Biochemist: The target is a magnesium transporter MgtE intracellular domain-containing protein from Candidatus Woesebacteria, possibly just one domain of it: MSKLFYDHLITLDNLEREISKITETPEEKEEIWQIIDEMVHHRVLGCILDRLPKEHHHQFLSLFYECPYDEKILQFIEELVEDDIEDLIKKETKVFSQEILQEIFRKG

The starting design is a 77-residue minibinder: MSEREEYRERFARLLEALFRLIDDEIRSYRRFLREAIEVIESFGGEDVREFVEYLDDFVDRLADAKARLRRRRRRRQ

Here is the predicted structure of the unmutated complex.
Amino acid sequence: MSKLFYDHLITLDNLEREISKITETPEEKEEIWQIIDEMVHHRVLGCILDRLPKEHHHQFLSLFYECPYDEKILQFIEELVEDDIEDLIKKETKVFSQEILQEIFRKG
Amino acid sequence: MSEREEYRERFARLLEALFRLIDDEIRSYRRFLREAIEVIESFGGEDVREFVEYLDDFVDRLADAKARLRRRRRRRQ
């Protein structure tokens, strides 16, 4: 819920809009959305930890826990991860969102 | 099929997708817990212990959410 260093990489607007259409009350929509939001954040952290060398996990967790919105955390990760971590985060959240949308609109 | 019936079916499919995704996230927690314990054993650290507590809280919240979603499914039926 609070601002995090990777929030600008996540785009879930289409999923949120479609969920709003099929829920009956704002309370119902918000409850479901909070569950989705928590799972997305957990997936992003997993994506980072899967690619960050293990000897740096302690420092990353320390930085994240102390000041989770600090934009320097992303710089720290980018210097240590060989892959384009921003692109991977964008792709992971997009895959997660599309999986849900595909199920909602599945025929039969 | 009426528009109302279609939205009901979409909501049911949403819940089934969420049940599967919740189960996946709970399985992923167990992997992360094992990794965090290894870090604690090697380096110690209050921050890693706090991350483990976050993971425990997350799993508890997901289990509660699954129960709440099951109640919503019954109410719609």

How do they meet?

Structural biologist: The binder lays two helices across a mostly helical site. Its first helix brings Phe11, Leu14, Leu18 and Leu21 against a hydrophobic patch that includes target Ile19, Ile22, Ile32, Ile36, Met39 and Ile104. The second runs from target His58, Leu61 and Tyr65 to an acidic stretch containing Glu24, Glu28, Glu31 and Glu38. All structures and binding effects here are computed predictions, not experimental measurements.

Biochemist: Each step mutates the incumbent, the best binder so far. What happens with Phe11Ile and Glu50Phe?

Structural biologist: Predicted binding is much weaker. Binder Phe11 lay against target Ile22, Thr23, Glu28 and Ile32, while binder Glu50 hydrogen-bonded to target Tyr65. The variant cannot be placed reliably, so either loss could be responsible.

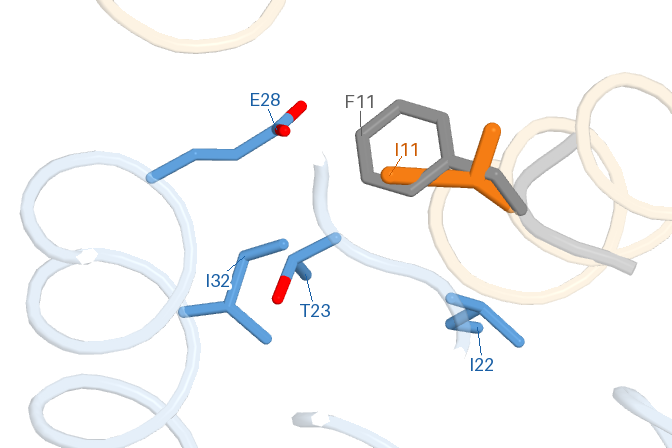
Phe11Ile beside target Ile22, Thr23, Glu28 and Ile32, with the old side chain gray, the new one orange and target residues blue. Each close-up shows one of several predicted models, with close polar atoms joined by dashes; the text goes by what most predictions agree on, which may be fewer bonds.

Biochemist: And Leu14Phe with Asp24Glu?

Structural biologist: These give much weaker predicted binding. At binder position 14, the ring gains target Ile100 but loses Ile19, and binder Tyr7 and Arg10 come away from target Ile22. Binder residue 24 makes no lasting contact in either form, so I suspect the ring fits poorly among the isoleucines.

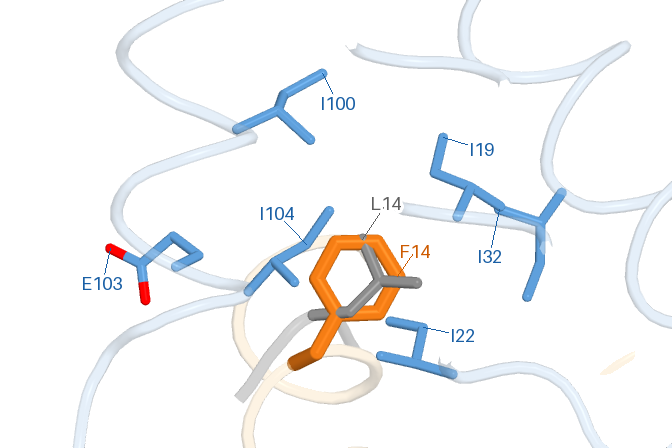
Leu14Phe among target Ile19, Ile22, Ile32, Ile100 and Ile104.

Biochemist: What about Leu18Trp and Phe43Thr?

Structural biologist: Predicted binding is far weaker, with no dependable pose. Binder Leu18 rested on target Ile36, where tryptophan may be too bulky. Binder Phe43 only grazed target His58, though it could matter to the binder's own fold.

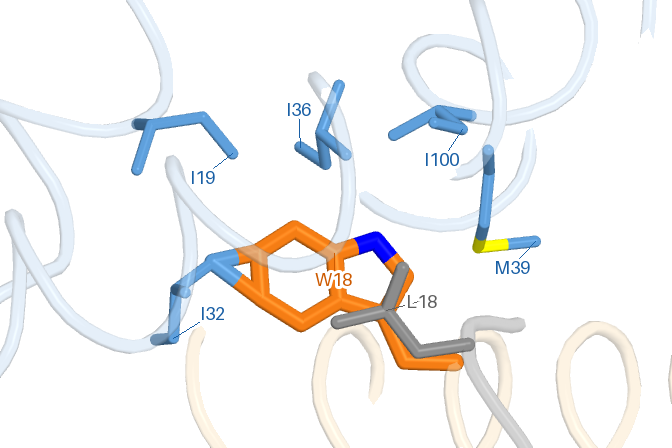
Leu18Trp near target Ile32, Ile36, Met39 and Ile100.

Biochemist: On the second helix, Arg61Val, Leu62Lys and Arg76Asp?

Structural biologist: Much weaker predicted binding, and the placement is uncertain. Binder Arg61 formed a salt bridge with target Glu38, and binder Arg76 paired with target Glu24 and Glu28, which should repel aspartate. Leu62Lys also puts a charge near target Ile35 and Met39. Any of these could hurt.

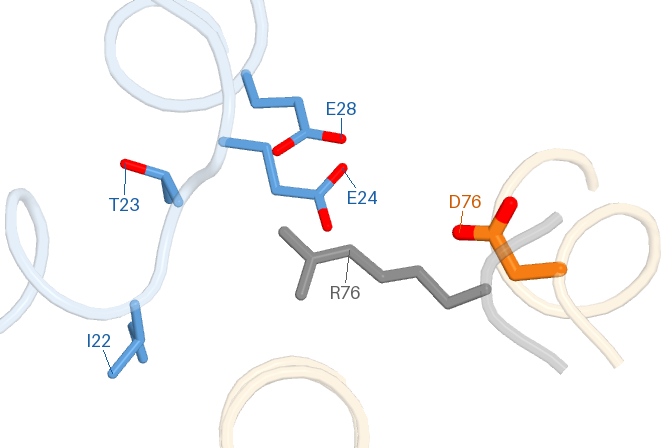
Arg76Asp near target Ile22, Glu24 and Glu28.

Biochemist: Next, Leu14Ala with Phe51Leu?

Structural biologist: Predicted binding becomes much weaker. Binder Ala14 keeps target Ile104 but no longer reaches Ile19, Ile22 or Ile32, whereas binder Leu51 still meets target Leu61. A gap in the hydrophobic patch seems the likelier cause.

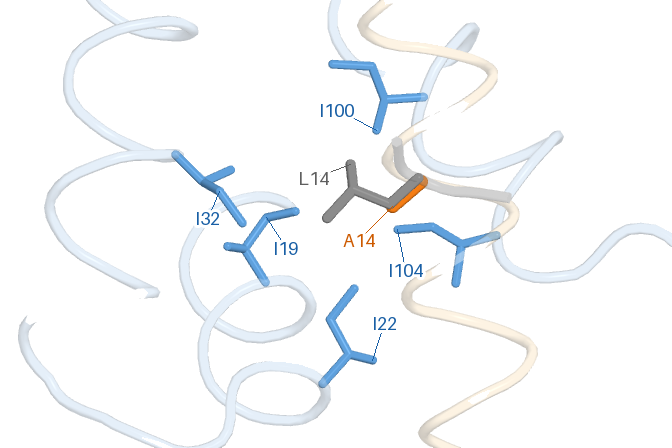
Leu14Ala among target Ile19, Ile22, Ile32 and Ile104.

Biochemist: How do Glu25Gln, Tyr29Phe and Tyr54Trp fare?

Structural biologist: Predicted binding is stronger, and this becomes the incumbent. Binder Gln25 trades a salt bridge with target Arg43 for a hydrogen bond to the backbone of target Met39. Binder Phe29 settles against target His42, Leu45 and Gly46, where tyrosine only brushed His42. Binder Trp54 covers target Leu45, Leu61, Phe64 and Tyr65, where tyrosine had no steady partner. Burying more nonpolar surface probably helps, but the credit can't be divided.

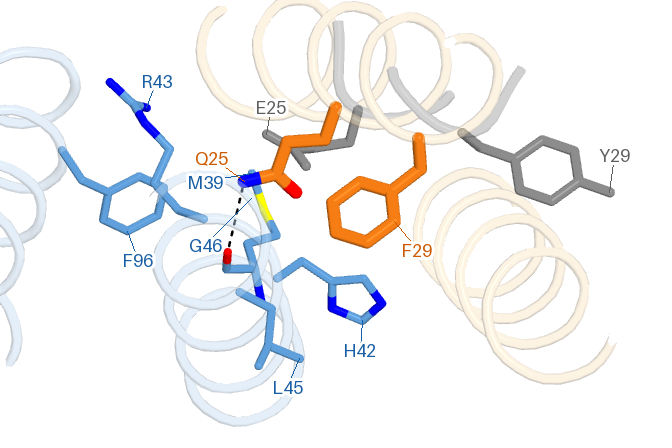
Glu25Gln and Tyr29Phe near target Met39, His42, Arg43, Leu45 and Gly46.

Biochemist: From there, Phe11Met, Leu14Val and Arg72Asn?

Structural biologist: The result is much weaker predicted binding. Binder Met11 loses target Glu28, and binder Val14 falls short of target Ile19. Binder Asn72 hydrogen-bonds to target Glu31 but gives up salt bridges with that residue, Glu27 and Glu28. Binder Arg10 and Arg13 also leave target Ile104, suggesting that this end loosens.

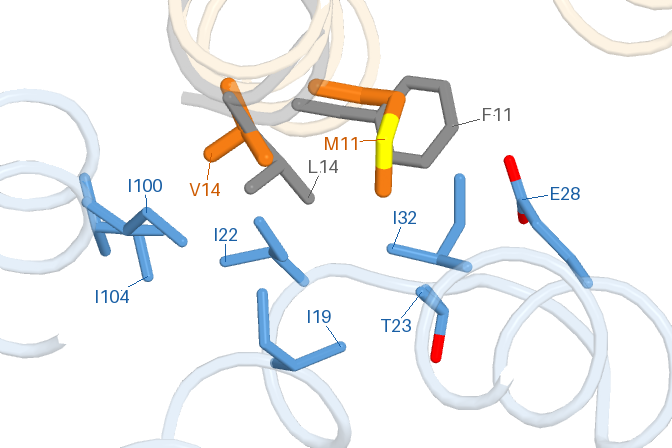
Phe11Met and Leu14Val near target Ile19, Ile22, Glu28, Ile32 and Ile104.

Biochemist: What do Phe11His and Phe29Asn do?

Structural biologist: They make predicted binding weaker. Binder His11 hydrogen-bonds to target Glu28 but loses Ile22, Thr23 and Ile32, and binder Asn29 finds no lasting partner. The new hydrogen bond apparently can't make up for the lost phenyl rings.

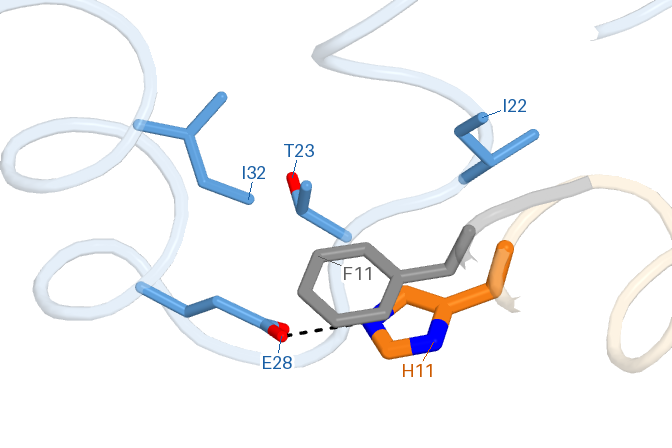
Phe11His beside target Ile22, Thr23, Glu28 and Ile32.

Biochemist: Then Leu18Ile, Arg20Lys and Phe58Pro?

Structural biologist: Predicted binding is much weaker. Binder Ile18 loses target Ile100, binder Lys20 drops the salt bridge with target Glu103, and binder Pro58 loses target Leu45 and a backbone hydrogen bond to target His42. Proline also tends to disrupt helices, making it my main suspect.

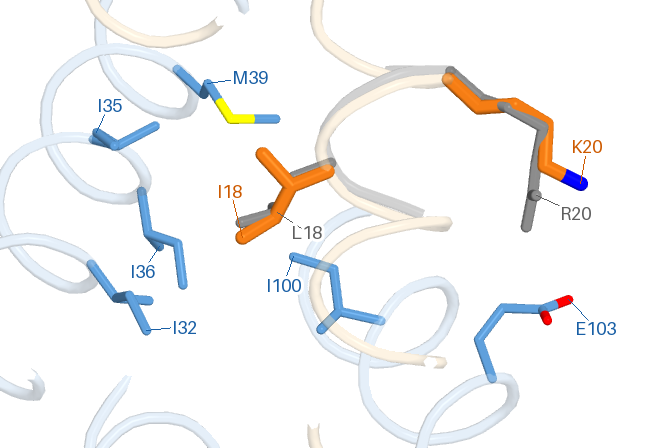
Leu18Ile and Arg20Lys near target Ile36, Met39, Ile100 and Glu103.

Biochemist: How about Tyr7Leu and Ala65Gly?

Structural biologist: Predicted binding is about the same, so the incumbent stays. Binder Leu7 only skims target Lys21 and Ile22, and binder Gly65 scarcely reaches target Ile35. The original contacts, with Ile22 and Ile35 respectively, seem to contribute little.

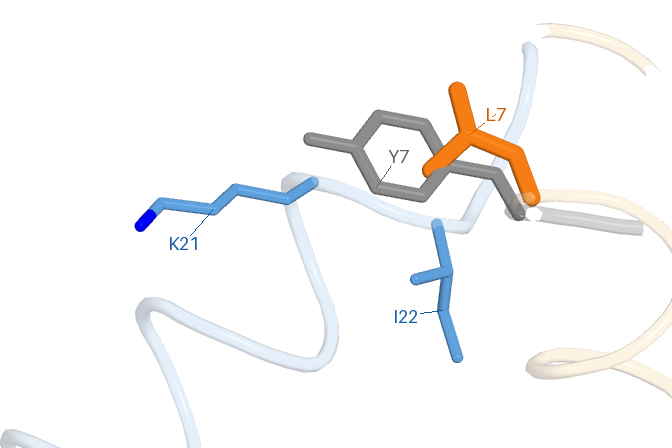
Tyr7Leu beside target Lys21 and Ile22.

Biochemist: And Ile22Tyr with Phe51Gln?

Structural biologist: Far weaker predicted binding, without a trustworthy pose. Binder Ile22 touched target Met39, and binder Phe51 lay against target His57 and Leu61. Crowding by tyrosine or the polarity of glutamine could explain it.

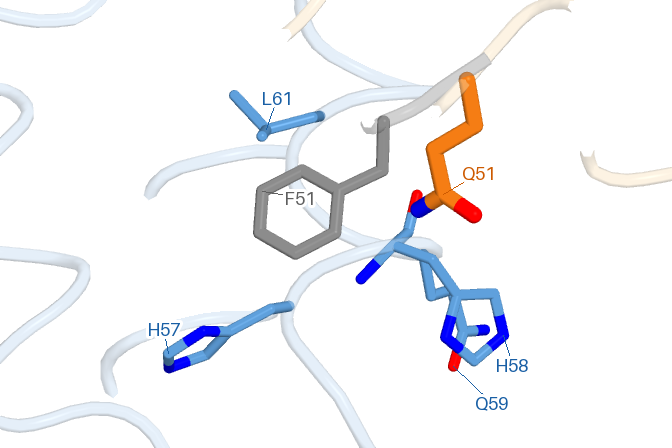
Phe51Gln near target His57, His58 and Leu61, with the variant overlaid on the earlier design's pose.

Biochemist: What follows from Tyr7Arg and Arg72Gln?

Structural biologist: Stronger predicted binding, and both are carried forward. Binder Arg7 swaps contact with target Ile22 for a hydrogen bond to the backbone of target Lys21. Binder Gln72 gives up its salt bridges and lies against target Glu31 and Ile32. Those bridges appear dispensable, so their loss alone probably doesn't explain the earlier result with Arg72Asn.

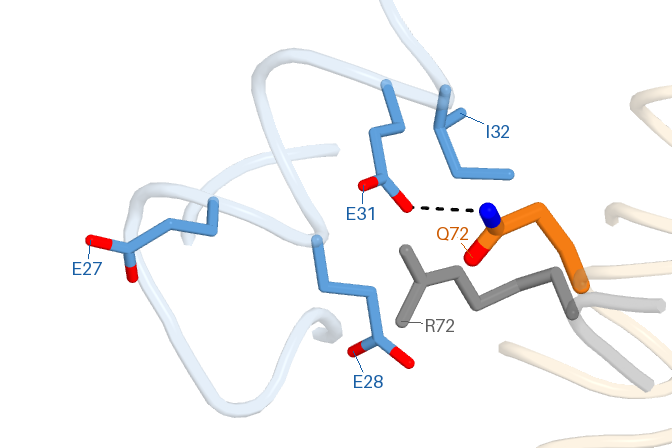
Arg72Gln near target Glu27, Glu28, Glu31 and Ile32.

Biochemist: Now Glu9Arg with Ala17Met?

Structural biologist: Predicted binding is essentially unchanged, and neither is kept. Binder residue 9, previously unengaged, hydrogen-bonds to the backbone of target Gly108, and binder Met17 extends from target Glu103 to Glu99 and Ile100. But binder Arg13 and Arg76 each lose a hydrogen bond to the target backbone, perhaps cancelling the gains.

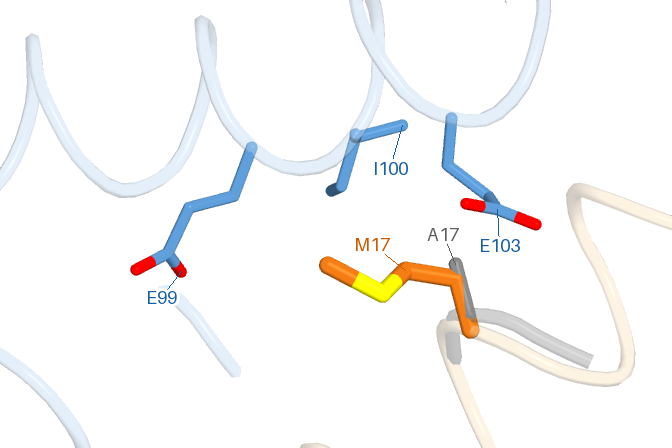
Ala17Met beside target Glu99, Ile100 and Glu103.

Biochemist: Suppose Glu9Arg comes with Phe51Leu and Ala65Ile?

Structural biologist: Then predicted binding is stronger, and all three join the incumbent. Binder Ile65 reaches target Glu38 and Met39, where alanine only grazed Ile35. Binder Leu51 keeps target His57 and His58 but loses Leu61, and binder Arg9 just brushes target Arg106 and Gly108. Filling space at position 65 is a plausible reason, though it isn't isolated. Leu51 is tolerated here, which points further to Leu14Ala in their earlier pairing.

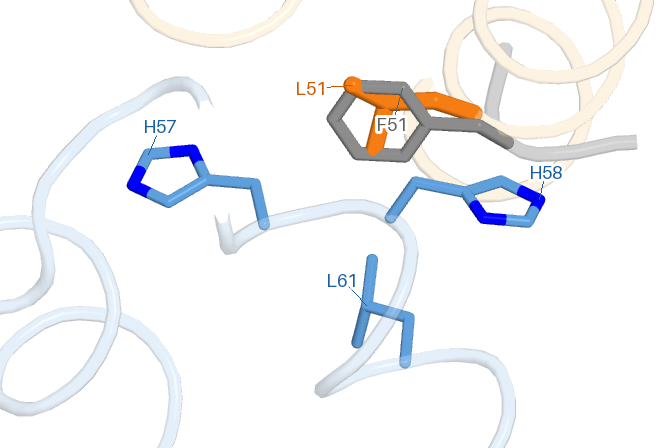
Phe51Leu beside target His57, His58 and Leu61.

Biochemist: What about Ala17Met with Ile37Ala?

Structural biologist: Predicted binding comes out weaker. Binder Met17 again reaches target Glu99 and Ile100, while binder Arg68 loses its salt bridge with target Glu31. Binder residue 37 has no steady target partner either way, so the contacts give no clear explanation. Its isoleucine may support the binder's fold.

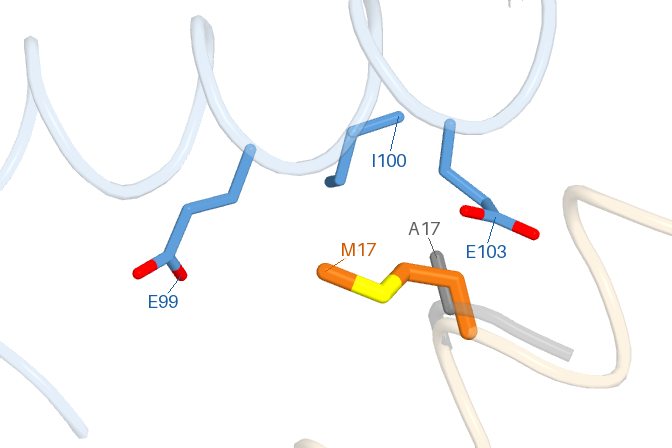
Ala17Met near target Glu99, Ile100 and Glu103.

Biochemist: And Phe11Ala, Ala17Gln and Phe29Glu?

Structural biologist: Predicted binding is much weaker, and the binder shifts. Its Ala11 loses target Thr23, Glu28 and Ile32. Binder Glu29 hydrogen-bonds to target His42 but leaves Leu45 and Gly46, while binder Gln17 bonds to the backbone of target Glu99. Binder Leu18 and Leu21 also shed hydrophobic contacts. Polar gains again seem a poor exchange for the rings.

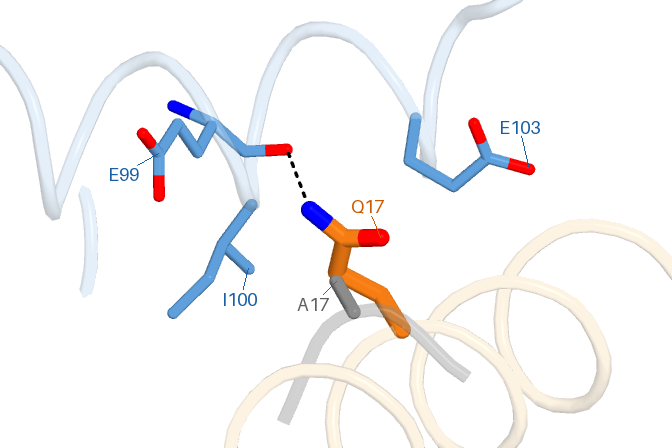
Ala17Gln beside target Glu99, Ile100 and Glu103.

Biochemist: How do Ile22Val, Ser28Gln and Glu50Gln compare?

Structural biologist: There is little change in predicted binding, so the incumbent stands. Binder Gln28 adds hydrogen bonds to target Asp50 and the Gly46 backbone, binder Val22 draws back from target Met39, and binder Gln50 preserves the hydrogen bond to target His58. Small gains and losses may balance.

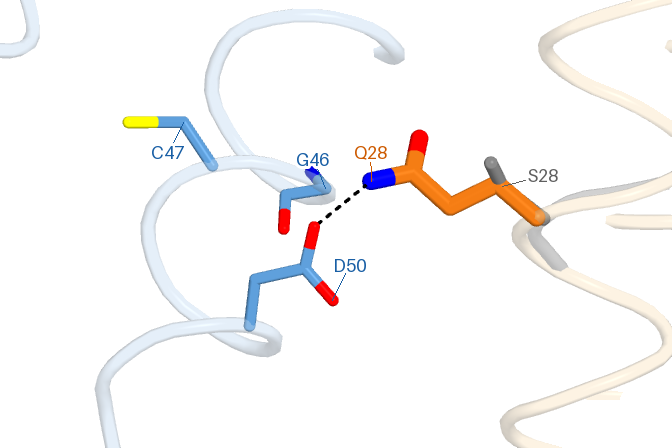
Ser28Gln near target Gly46, Cys47 and Asp50.

Biochemist: What of Phe11Leu, Ala17Arg and Trp54Val?

Structural biologist: They give weaker predicted binding. Binder Leu11 touches target Ile22 and Ile32 but loses Thr23 and Glu28, and binder Val54 keeps target Leu61 and Tyr65 but loses His58 and Ser62. A new salt bridge from binder Arg17 to target Glu103 apparently doesn't offset the reduced coverage.

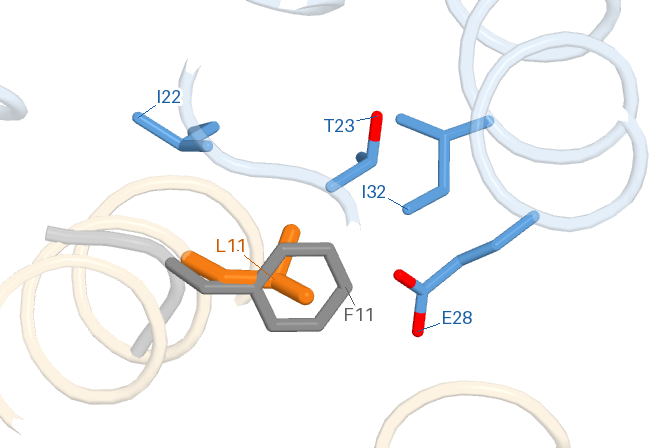
Phe11Leu beside target Ile22, Thr23, Glu28 and Ile32.

Biochemist: Which design is best overall?

Structural biologist: The one carrying Tyr7Arg, Glu9Arg, Glu25Gln, Tyr29Phe, Phe51Leu, Tyr54Trp, Ala65Ile and Arg72Gln. Its predicted binding is much stronger than the starting design's, and its interface is modelled with confidence. Its sequence is: MSEREERRRRFARLLEALFRLIDDQIRSFRRFLREAIEVIESFGGEDVRELVEWLDDFVDRLADIKARLRRQRRRRQ

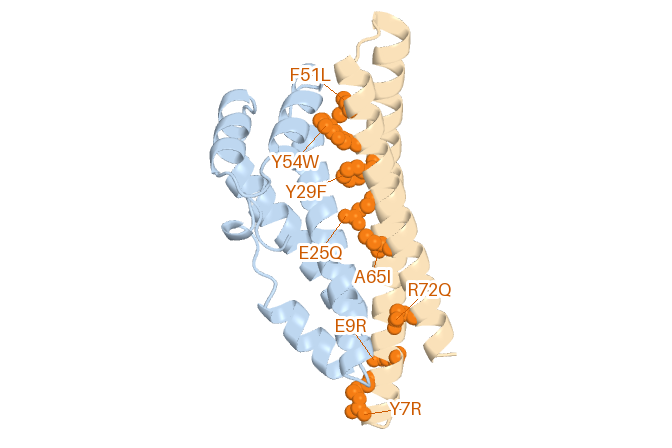
The final complex, with the target pale blue, the binder pale orange and side chains that differ from the start as orange spheres.

Biochemist: So what does this target want from a binder?

Structural biologist: The predictions favor broad, well-fitted hydrophobic coverage, although mutations always came in groups, so individual roles are inferred. On the binder's first helix, that means Phe11 against target Ile32, and Leu14 and Leu18 among the target's isoleucines and Met39. Every variant that changed one of these had weaker predicted binding. Further along, the predictions favor binder Phe29 by target His42 and Leu45, Trp54 and Phe58 over target Leu61 and Tyr65, and Ile65 by target Met39, with leucine sufficient at binder position 51.

Around that core, they favor binder Gln25 bonding to the target backbone and binder Arg68 and Arg76 facing target glutamates, while binder position 72 needs no charge. They argue against resizing the core leucines, swapping aromatic rings for small or polar groups, putting proline in a helix, or pointing an acid at the target's glutamates. Extra contacts from binder positions 17 and 28 bring no evident predicted gain.